# Substitutions in an antibody Fv against an acyl carrier protein

The target was an acyl carrier protein from Actinomycetes. Its site lay across helices and adjoining loops, where a hydrophobic patch bordered a run of acidic side chains.

Target sequence: MTVRDELAALVSAASDGEVSRAEVLAADSLPDIGVTSLTILRLVDAVEDRYGLALDLDADATFLHTLDGLVEHVTARADQR

Starting Fv sequence: VH: QVQLVQSGAEVKKPGSSVKVSCKASGGSFDIITISWVRQAPGQGLEWMGWIILNFGITNYAQKFQGRVIITADESSNTAYMELNSLKSEDTAVYYCAKIRPFFPSLSGPPIIFLPSIWGQGTMVTVSS VL: DIVLTQTPLSLPVSLGDQASISCRSSQSLLHSNGKTYLHWYLQKPGQSPKLLIYKVSIRFSGVPDRFSGSGSGTDFTLKISRVEAEDLGVYFCSQTDESNVITFGAGTKLELK

Predicted structure:
């Protein structure tokens, strides 16, 4: 299971299933498919716990708005653990 | 980048009130929670309360219950802290801080609050 | 309210020293979900506090890896492996309880000998 597949599952779970994993994998923009700010905040905690990372919500957090941004952010920082 | 900008320093007489503002800008999220913390000269940090701007939901430290009123103007992303019946021991720097929430599970409560980014502080001097 | 007791209150160091700051809580900070919401801040003179470490051991963005946090239950430690001039100031531990009541330790002043 790829990091991309894992993150898509986490996005879907953080939405309480309102956005499917398939919709996440196909989307260019998470807000465009109905991923809310609350969902993104829940996602941050899940990502930090899953990958042992610190995410800075008070800096440029635009990477949280796309699956590609999430994948890039996580994979780059996992190498620094 | 999140920034918190507070109103300027104030000099007050005992028995009066002060209202400090804290404007949040640069955030990526619609939901904003602001905490207020003060620091008397040469002393430690003392939490006063927080507000969830979007809903006007507040929680106050027991010490300040009845004297502090925390309000918000969601349209301008501004929180306010009003402290009444000022005494000389209320002389302090008053900080606002943006809360980073933690969600212990992917669904449902409880939410745990962390002050993360702090404003520049507002000196309030209470003297006769 | 949960009381946080920091030791020492003043920690004189030379640049390059290792420093260790203790924070002890009046009751266990272990949340029912198995996590602990104990945090560390640095306040430099004339500045607002800056978040260093949250949830015991997670370094905030931009915090150098010479800072590390550890501990569980009631006993927590912040370590600085090699003190630099920019590390001088007052360190506070802080906790958020399940009712979102926030308390702070009295602070530890890291200062030159």
């Amino acid at each position: 299971m790829t990091v991309r597949d894992e993150l898509a599952a986490l996005v879907s779970a953080a939405s309480d299933g309102e956005v499917s994993r398939a919709e996440v994998l196909a989307a260019d923009s998470l807000p465009d498919i109905g991923v809310t700010s609350l969902t993104i905040l829940r996602l941050v905690d899940a990502v930090e716990d899953r990958y042992g990372l610190a995410l800075d919500l008070d800096a440029d957090a635009t990477f949280l708005h796309t699956l590609d941004g999430l994948v890039e952010h996580v994979t780059a920082r996992a190498d620094q653990r | 980048q999140v920034q918190l900008v507070q109103s300027g320093a104030e000099v007050k007489k005992p028995g009066s009130s002060v209202k400090v503002s804290c404007k949040a800008s640069g955030g990526s999220f619609d939901i904003i929670t602001i905490s207020w913390v003060r620091q008397a000269p040469g002393q430690g940090l003392e939490w006063m309360g927080w507000i969830i701007l979007n809903f006007g939901i507040t929680n106050y430290a027991q010490k300040f219950q009845g004297r502090v009123i925390i309000t918000a103007d969601e349209s301008s992303n501004t929180a306010y802290m009003e402290l009444n019946s000022l005494k000389s021991e209320d002389t302090a720097v008053y900080y606002c801080a943006k809360i980073r929430p933690f969600f212990p599970s992917l669904s449902g409560p409880p939410i745990i609050f962390l002050p993360s980014i702090w404003g520049q502080g507002t000196m309030v001097t209470v003297s006769s | 309210d949960i009381v946080l007791t920091q030791t020492p209150l003043s920690l004189p160091v030379s640049l390059g020293d290792q420093a260790s700051i203790s924070c002890r809580s009046s009751q266990s900070l272990l949340h029912s979900n198995g996590k602990t919401y104990l945090h560390w801040y640095l306040q430099k003179p004339g500045q607002s506090p800056k978040l260093l470490i949250y949830k015991v051991s997670i370094r905030f963005s931009g915090v150098p890896d010479r800072f590390s946090g550890s501990g569980s239950g009631t006993d927590f430690t912040l370590k600085i492996s090699r003190v630099e001039a920019e590390d001088l100031g007052v360190y506070f531990c802080s906790q958020t309880d399940e009712s979102n009541v926030i308390t702070f330790g009295a602070g530890t002043k890291l200062e030159l000998k």

Binder residues carry the prefix HC (heavy chain) or LC (light chain), and unprefixed residues belong to the target. Numbering is sequential along each chain. All structures and effects on binding were computed rather than measured.

In the starting model, HC F29 in CDR-H1 and HC P101 and HC F103 in CDR-H3 gathered around target L41. Salt bridges joined HC K98 to D58, HC R100 to D45 and E48, and both LC K35 and LC K55 to D49. Each step was made on the current lead, the best design up to that point.

## Step 1: HC L106F

Relative to the starting design, HC L106F was predicted to bind about the same. The CDR-H3 leucine had only grazed A13, A14 and R42. Phenylalanine rested against these residues and A46, and its backbone hydrogen-bonded to R42. The fuller contact brought no evident benefit, and the substitution was not kept.

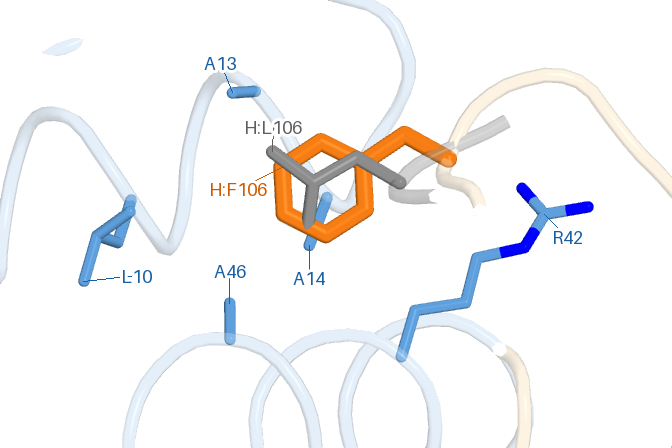
HC L106F near target A13, A14, R42 and A46, with the old side chain in gray, the new one in orange and target residues in blue. These views use one predicted model apiece and draw its polar contacts as dashes; the discussion ignores those that don't recur across predictions.

## Step 2: HC I117V and LC F60H

HC I117V with LC F60H made the Fv a much tighter predicted binder, and this design became the current lead. At the end of CDR-H3, the smaller valine preserved the contact with D58. In CDR-L2, histidine only brushed D56, where phenylalanine had lain against it, and LC S61 lost its hydrogen bond to D56.

These contacts did not explain the gain. Withdrawing a hydrophobic ring from a carboxylate may have helped, but neither substitution was tested alone.

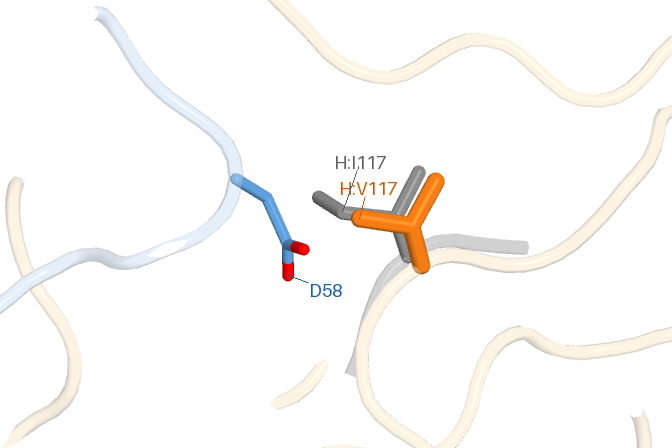
HC I117V beside target D58.

## Step 3: HC F102Y and LC K55S

With HC F102Y and LC K55S installed, the binder was expected to be far inferior to the current lead. In the lead, HC F102 of CDR-H3 lay against D45, and LC K55 of CDR-L2 paired with D49. The variant could not be placed reliably on the target, so its contacts were unknown. Removing a positive charge from beside an acidic surface was a plausible cost, although the added hydroxyl could also have mattered. Both substitutions were discarded.

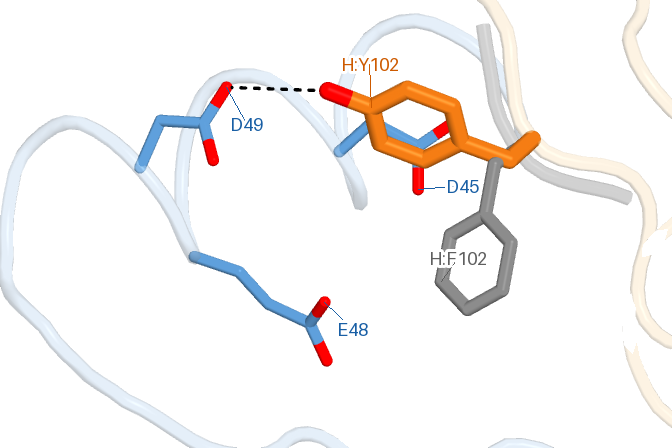
HC F102Y with target D45, E48 and D49.

## Step 4: HC S28F/P104K/P110T

Relative to the current lead, HC S28F/P104K/P110T was predicted to bind better, and all three substitutions were carried forward. The CDR-H1 serine had touched only A61, whereas phenylalanine spread across A61, T62 and H65. The two CDR-H3 positions made no lasting target contact before or after. The reach of the aromatic ring offered the simplest explanation, but replacing the prolines could also have altered the loop's shape.

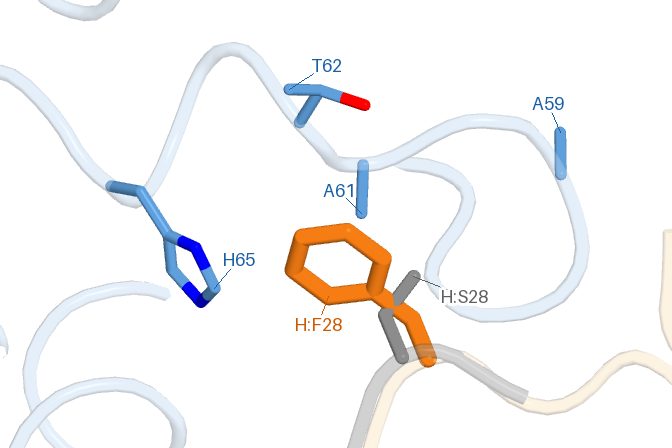
HC S28F with target A59, A61, T62 and H65.

## Step 5: HC S107A

HC S107A left the modelled binding neither tighter nor looser than that of the current lead. The CDR-H3 serine had skimmed D16 and R42. Alanine settled against D16, while neighbouring HC L106 gained contact with R42. The hydroxyl apparently contributed little, and the lead stayed as it was.

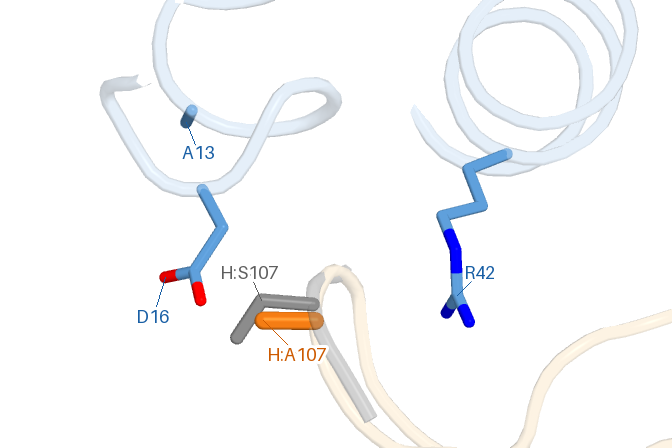
HC S107A near target A13, D16 and R42.

## Step 6: HC F29Y and LC S61D

With HC F29Y and LC S61D in place, the binder was predicted to be inferior to the current lead. Tyrosine kept the phenylalanine's contacts with L41 and L57 but lost I40, perhaps because a hydroxyl suited this hydrophobic patch poorly. HC F102 also lost contact with D45. In CDR-L2, aspartate touched D56 as serine had, bringing like charges together, though it also formed a salt bridge with R77. The pair was set aside.

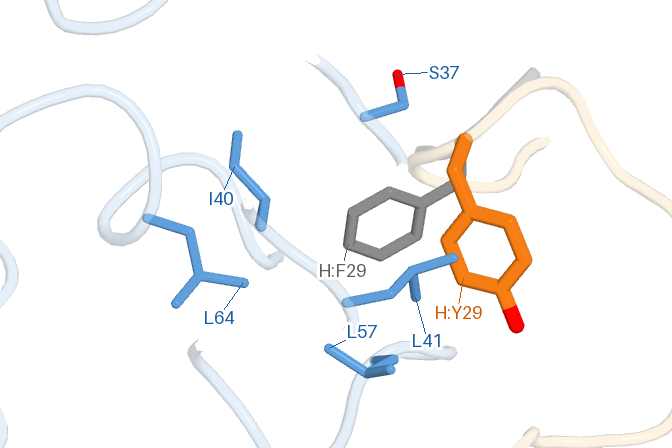
HC F29Y among target I40, L41, L57 and L64.

## Step 7: LC S61D

Compared with the current lead, LC S61D alone was predicted to bind worse and was not kept. The new carboxylate again sat beside D56, and elsewhere HC D30 lost a hydrogen bond to S37. Repulsion between the aspartates was the likely cause. Because this substitution was unfavourable by itself, the previous result could not be pinned on HC F29Y.

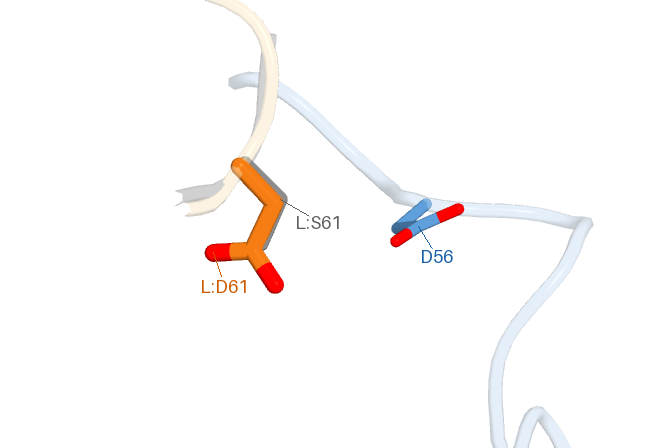
LC S61D beside target D56.

## Step 8: HC F102Y/L106Y

HC F102Y/L106Y made the Fv a much looser predicted binder than the current lead. HC Y102 still lay against D45. HC Y106 kept the leucine's contacts with A13 and A14, reached A46 and hydrogen-bonded to the backbone of L10, while HC F28 traded T62 for I40.

The contacts gave no clear reason for so large a loss. HC F102Y was shared with step 3, which made it suspect, but it was never isolated. Neither tyrosine was retained.

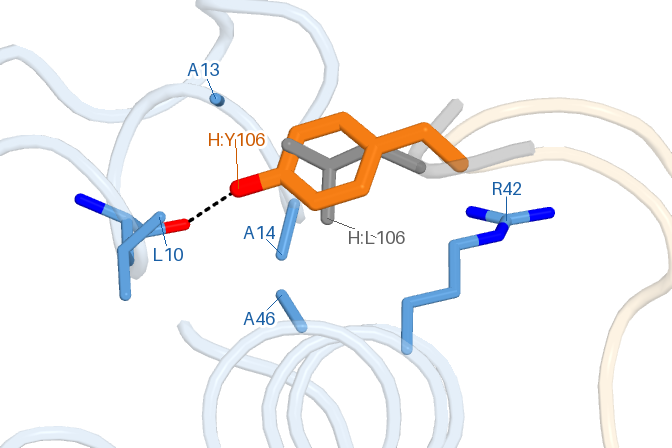
HC L106Y with target L10, A13, A14 and A46.

## Step 9: HC F28V/K98T/R100K

With HC F28V/K98T/R100K installed, the binder was expected to be inferior, and the current lead was unchanged. Valine touched A61 and T62 but fell short of H65. Threonine gave up the lysine's salt bridge to D58. HC K100 still engaged E48 and the backbone of L55, but lacked the arginine's contacts with D45 and L57. Each substitution removed an interaction, so lost reach and lost charge may both have contributed.

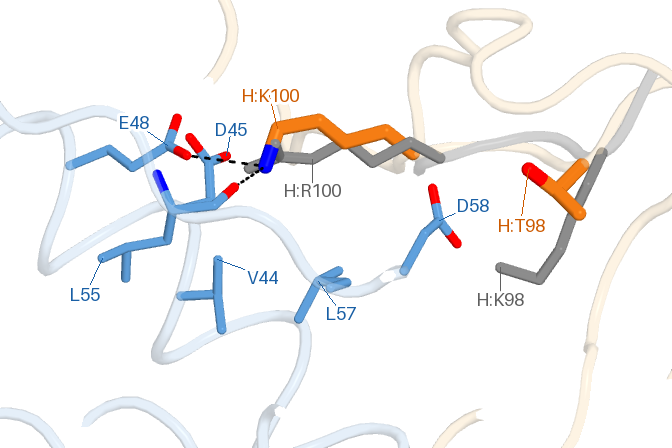
HC R100K and HC K98T with target D45, E48, L55, L57 and D58.

## Step 10: HC F28R/L106W

Relative to the current lead, HC F28R/L106W was predicted to bind far worse and was dropped. Arginine only grazed T62 and H65 and left A61, suggesting that a flexible, charged chain was a poor replacement for the flat ring. Tryptophan kept A13 and A14, adding contact with A46 and a backbone hydrogen bond to R42. Similar contacts had been neutral in step 1, which pointed toward the arginine without clearing the bulkier tryptophan.

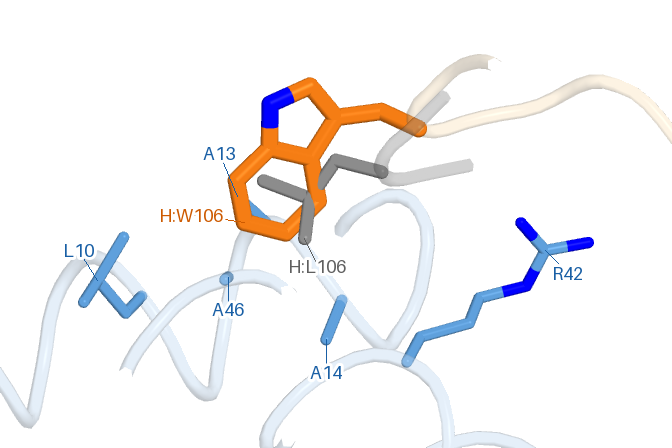
HC L106W with target A13, A14, R42 and A46.

## Step 11: HC F103L/S107K and LC K55G

HC F103L/S107K with LC K55G made the computed binding much looser than that of the current lead. Leucine stayed on L41 and R42, but the phenylalanine's contact with L38 and backbone hydrogen bond to D45 disappeared. HC K107 merely brushed R42, itself positively charged. Glycine removed the LC K55 salt bridge to D49, although LC K35 gained one to D45. Poorer hydrophobic coverage and the missing lysine were both plausible causes, and none of the substitutions was kept.

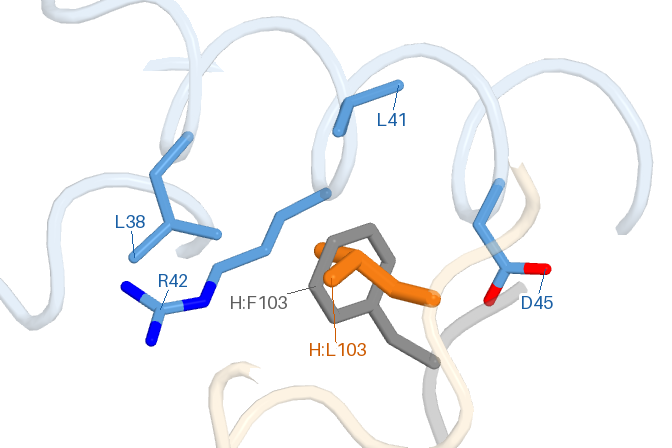
HC F103L with target L38, L41, R42 and D45.

## Step 12: HC D30I

With HC D30I in place, the binder was predicted to be inferior to the current lead, so the aspartate stayed. This CDR-H1 residue had hydrogen-bonded to S37, whereas isoleucine found no stable partner on the target. The cost may have come from losing that bond or from placing a hydrophobic group at a position better suited to a polar one.

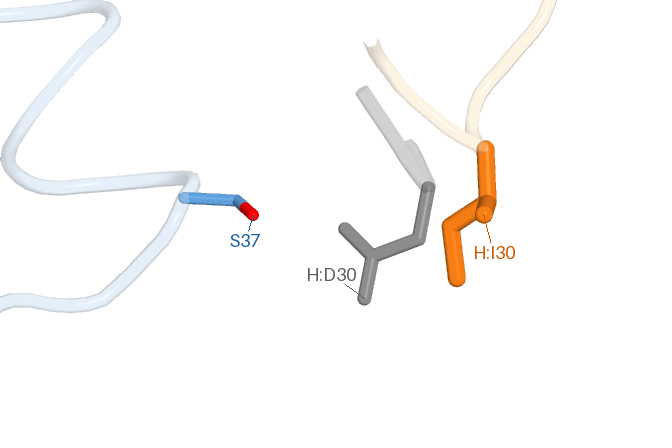
HC D30I with target S37.

## Step 13: HC F28L/R100H/L106E

Against the current lead, HC F28L/R100H/L106E was predicted to bind far worse and was rejected. No dependable model of the complex emerged, leaving only the old contacts as a guide. Histidine, shorter and mostly neutral, was unlikely to reproduce the arginine's salt bridges to D45 and E48. The other substitutions removed the ring beside H65 and put a negative charge where leucine had met A13 and A14.

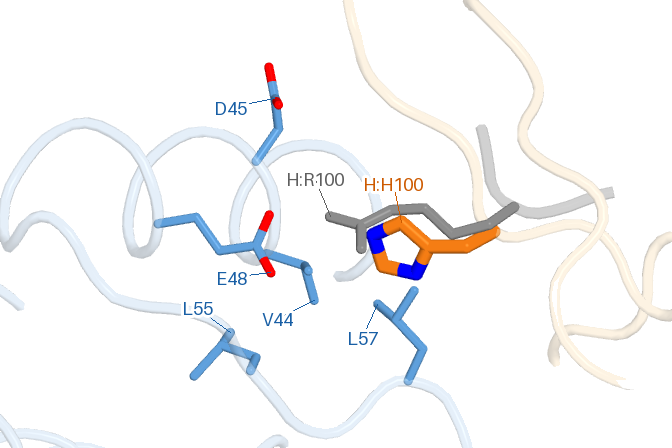
HC R100H with target D45, E48, L55 and L57.

## Step 14: HC G108P

HC G108P made the Fv a tighter predicted binder, and this design became the current lead. The glycine backbone had hydrogen-bonded to R42, while proline made no persistent target contact. Elsewhere, HC F28 gained L64, HC F29 gained S37, and HC L106 exchanged A13 for L38. The HC D30 bond to S37 and the HC F102 contact with D45 were lost, so neither appeared indispensable.

The benefit was probably indirect. Proline restricts the backbone and may have held CDR-H3 in a shape that seated the Fv better on the hydrophobic patch.

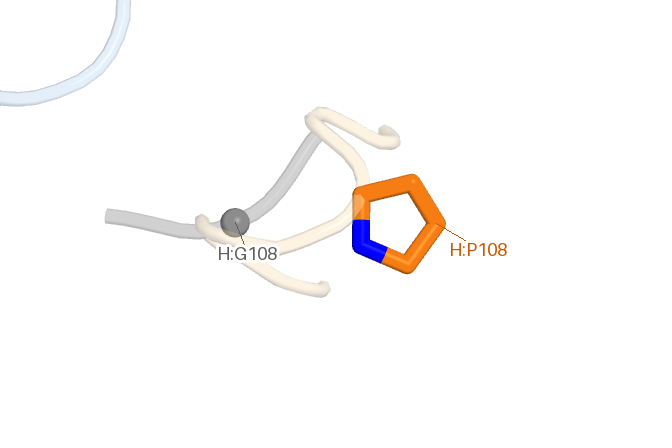
HC G108P, with the old binder laid onto the new pose and no target residue close enough to be drawn.

## Step 15: HC K98H/P101M and LC Y54H

With HC K98H/P101M and LC Y54H installed, the binder was expected to be far inferior to the current lead. At D58, a histidine hydrogen bond replaced the lysine salt bridge. Methionine touched L41, as proline had. The framework residue LC Y54 had hydrogen-bonded to E48 and rested on E48 and A54, but the shorter histidine scarcely reached E48. Weaker pairing with these acidic residues was a reasonable explanation, and the set was discarded.

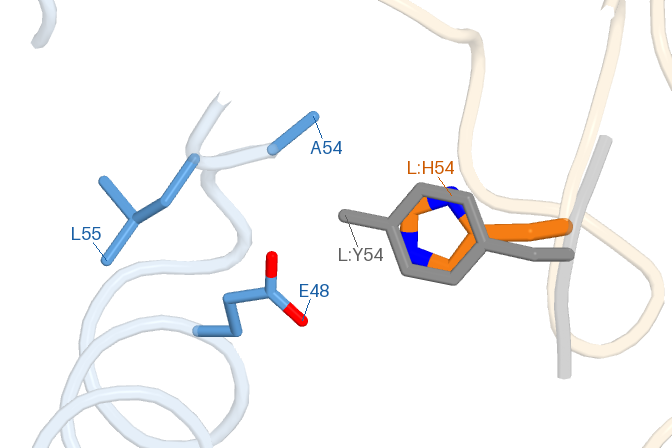
LC Y54H with target E48, A54 and L55.

## Step 16: HC F103Q and LC R59F/S61K

Relative to the current lead, HC F103Q with LC R59F/S61K was predicted to bind far worse and was not adopted. Glutamine kept L41 and R42 and made a backbone hydrogen bond to D45, but both this position and HC L106 lost L38. In CDR-L2, phenylalanine removed a positive charge from near R81 and lightly touched A54. LC K61 lay against D56, like the serine, without forming a salt bridge. Uncovering L38 may have outweighed any electrostatic relief.

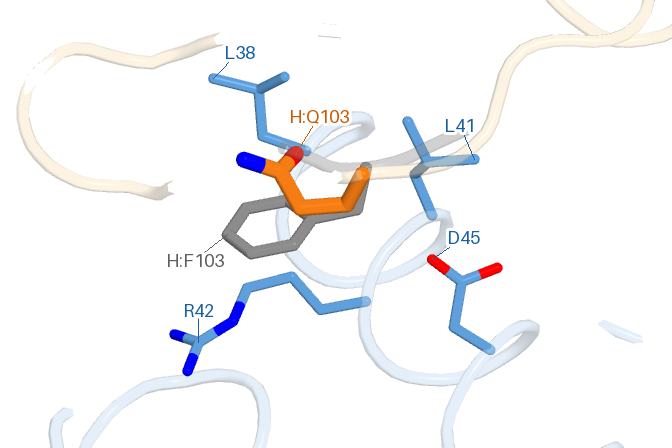
HC F103Q with target L38, L41, R42 and D45.

## Step 17: HC F28I/F103W and LC I58W

HC F28I/F103W with LC I58W made the predicted binding looser, and the current lead was retained. HC I28 kept A61 and H65 but lost T62 and L64. HC W103, despite its size, touched L41 and R42 without reaching L38. In CDR-L2, LC W58 widened the isoleucine's contact with A54 to include E48, G52 and L53. The light-chain gains apparently did not offset the poorer heavy-chain fit, although the effects could not be separated.

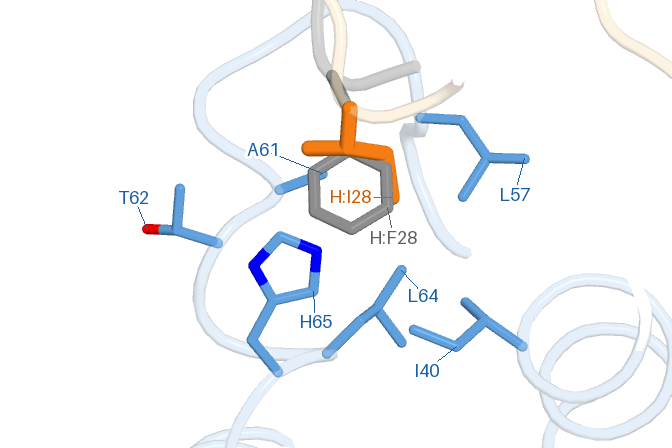
HC F28I with target A61, T62, L64 and H65.

## The final design: HC S28F/P104K/G108P/P110T/I117V and LC F60H

The best design overall was the lead from step 14, which also carried the substitutions of steps 2 and 4. It was predicted to bind far better than the starting Fv, and its interface was modelled with confidence.

Final Fv sequence: VH: QVQLVQSGAEVKKPGSSVKVSCKASGGFFDIITISWVRQAPGQGLEWMGWIILNFGITNYAQKFQGRVIITADESSNTAYMELNSLKSEDTAVYYCAKIRPFFKSLSPPTIIFLPSVWGQGTMVTVSS VL: DIVLTQTPLSLPVSLGDQASISCRSSQSLLHSNGKTYLHWYLQKPGQSPKLLIYKVSIRHSGVPDRFSGSGSGTDFTLKISRVEAEDLGVYFCSQTDESNVITFGAGTKLELK

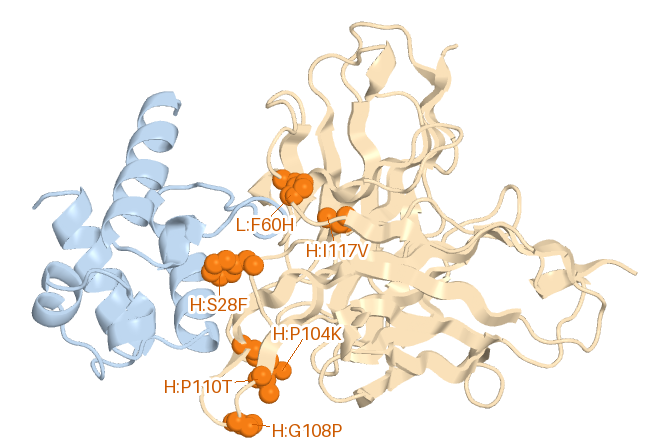
The whole final complex, with the target in pale blue, the binder in pale orange and side chains that differ from the start as orange spheres.

## What this target wants from a binder

The predictions favoured phenylalanines over the hydrophobic part of the site: HC F28 on A61, T62, L64 and H65, HC F29 on L41 and L57, and HC F103 on L38, L41 and R42. Every variant that replaced one of these rings fared worse, though each carried other substitutions too.

Along the acidic stretch, they favoured positive charges and hydrogen-bond donors: HC K98 at D58, HC R100 and LC Y54 at E48, and LC K35 and LC K55 near D49 and D45. Proline was preferred to glycine at HC 108, and aspartate to isoleucine at HC 30. HC V117 and LC H60 were favoured as a pair.

The clearest feature to avoid was a negative charge at LC 61, next to D56. Designs that gave up the salt-bridging residues or carried tyrosine at HC 102 were also disfavoured. Larger aromatic residues at HC 106 added contacts without yielding a better predicted binder, so more contact alone was not a reason to keep a substitution.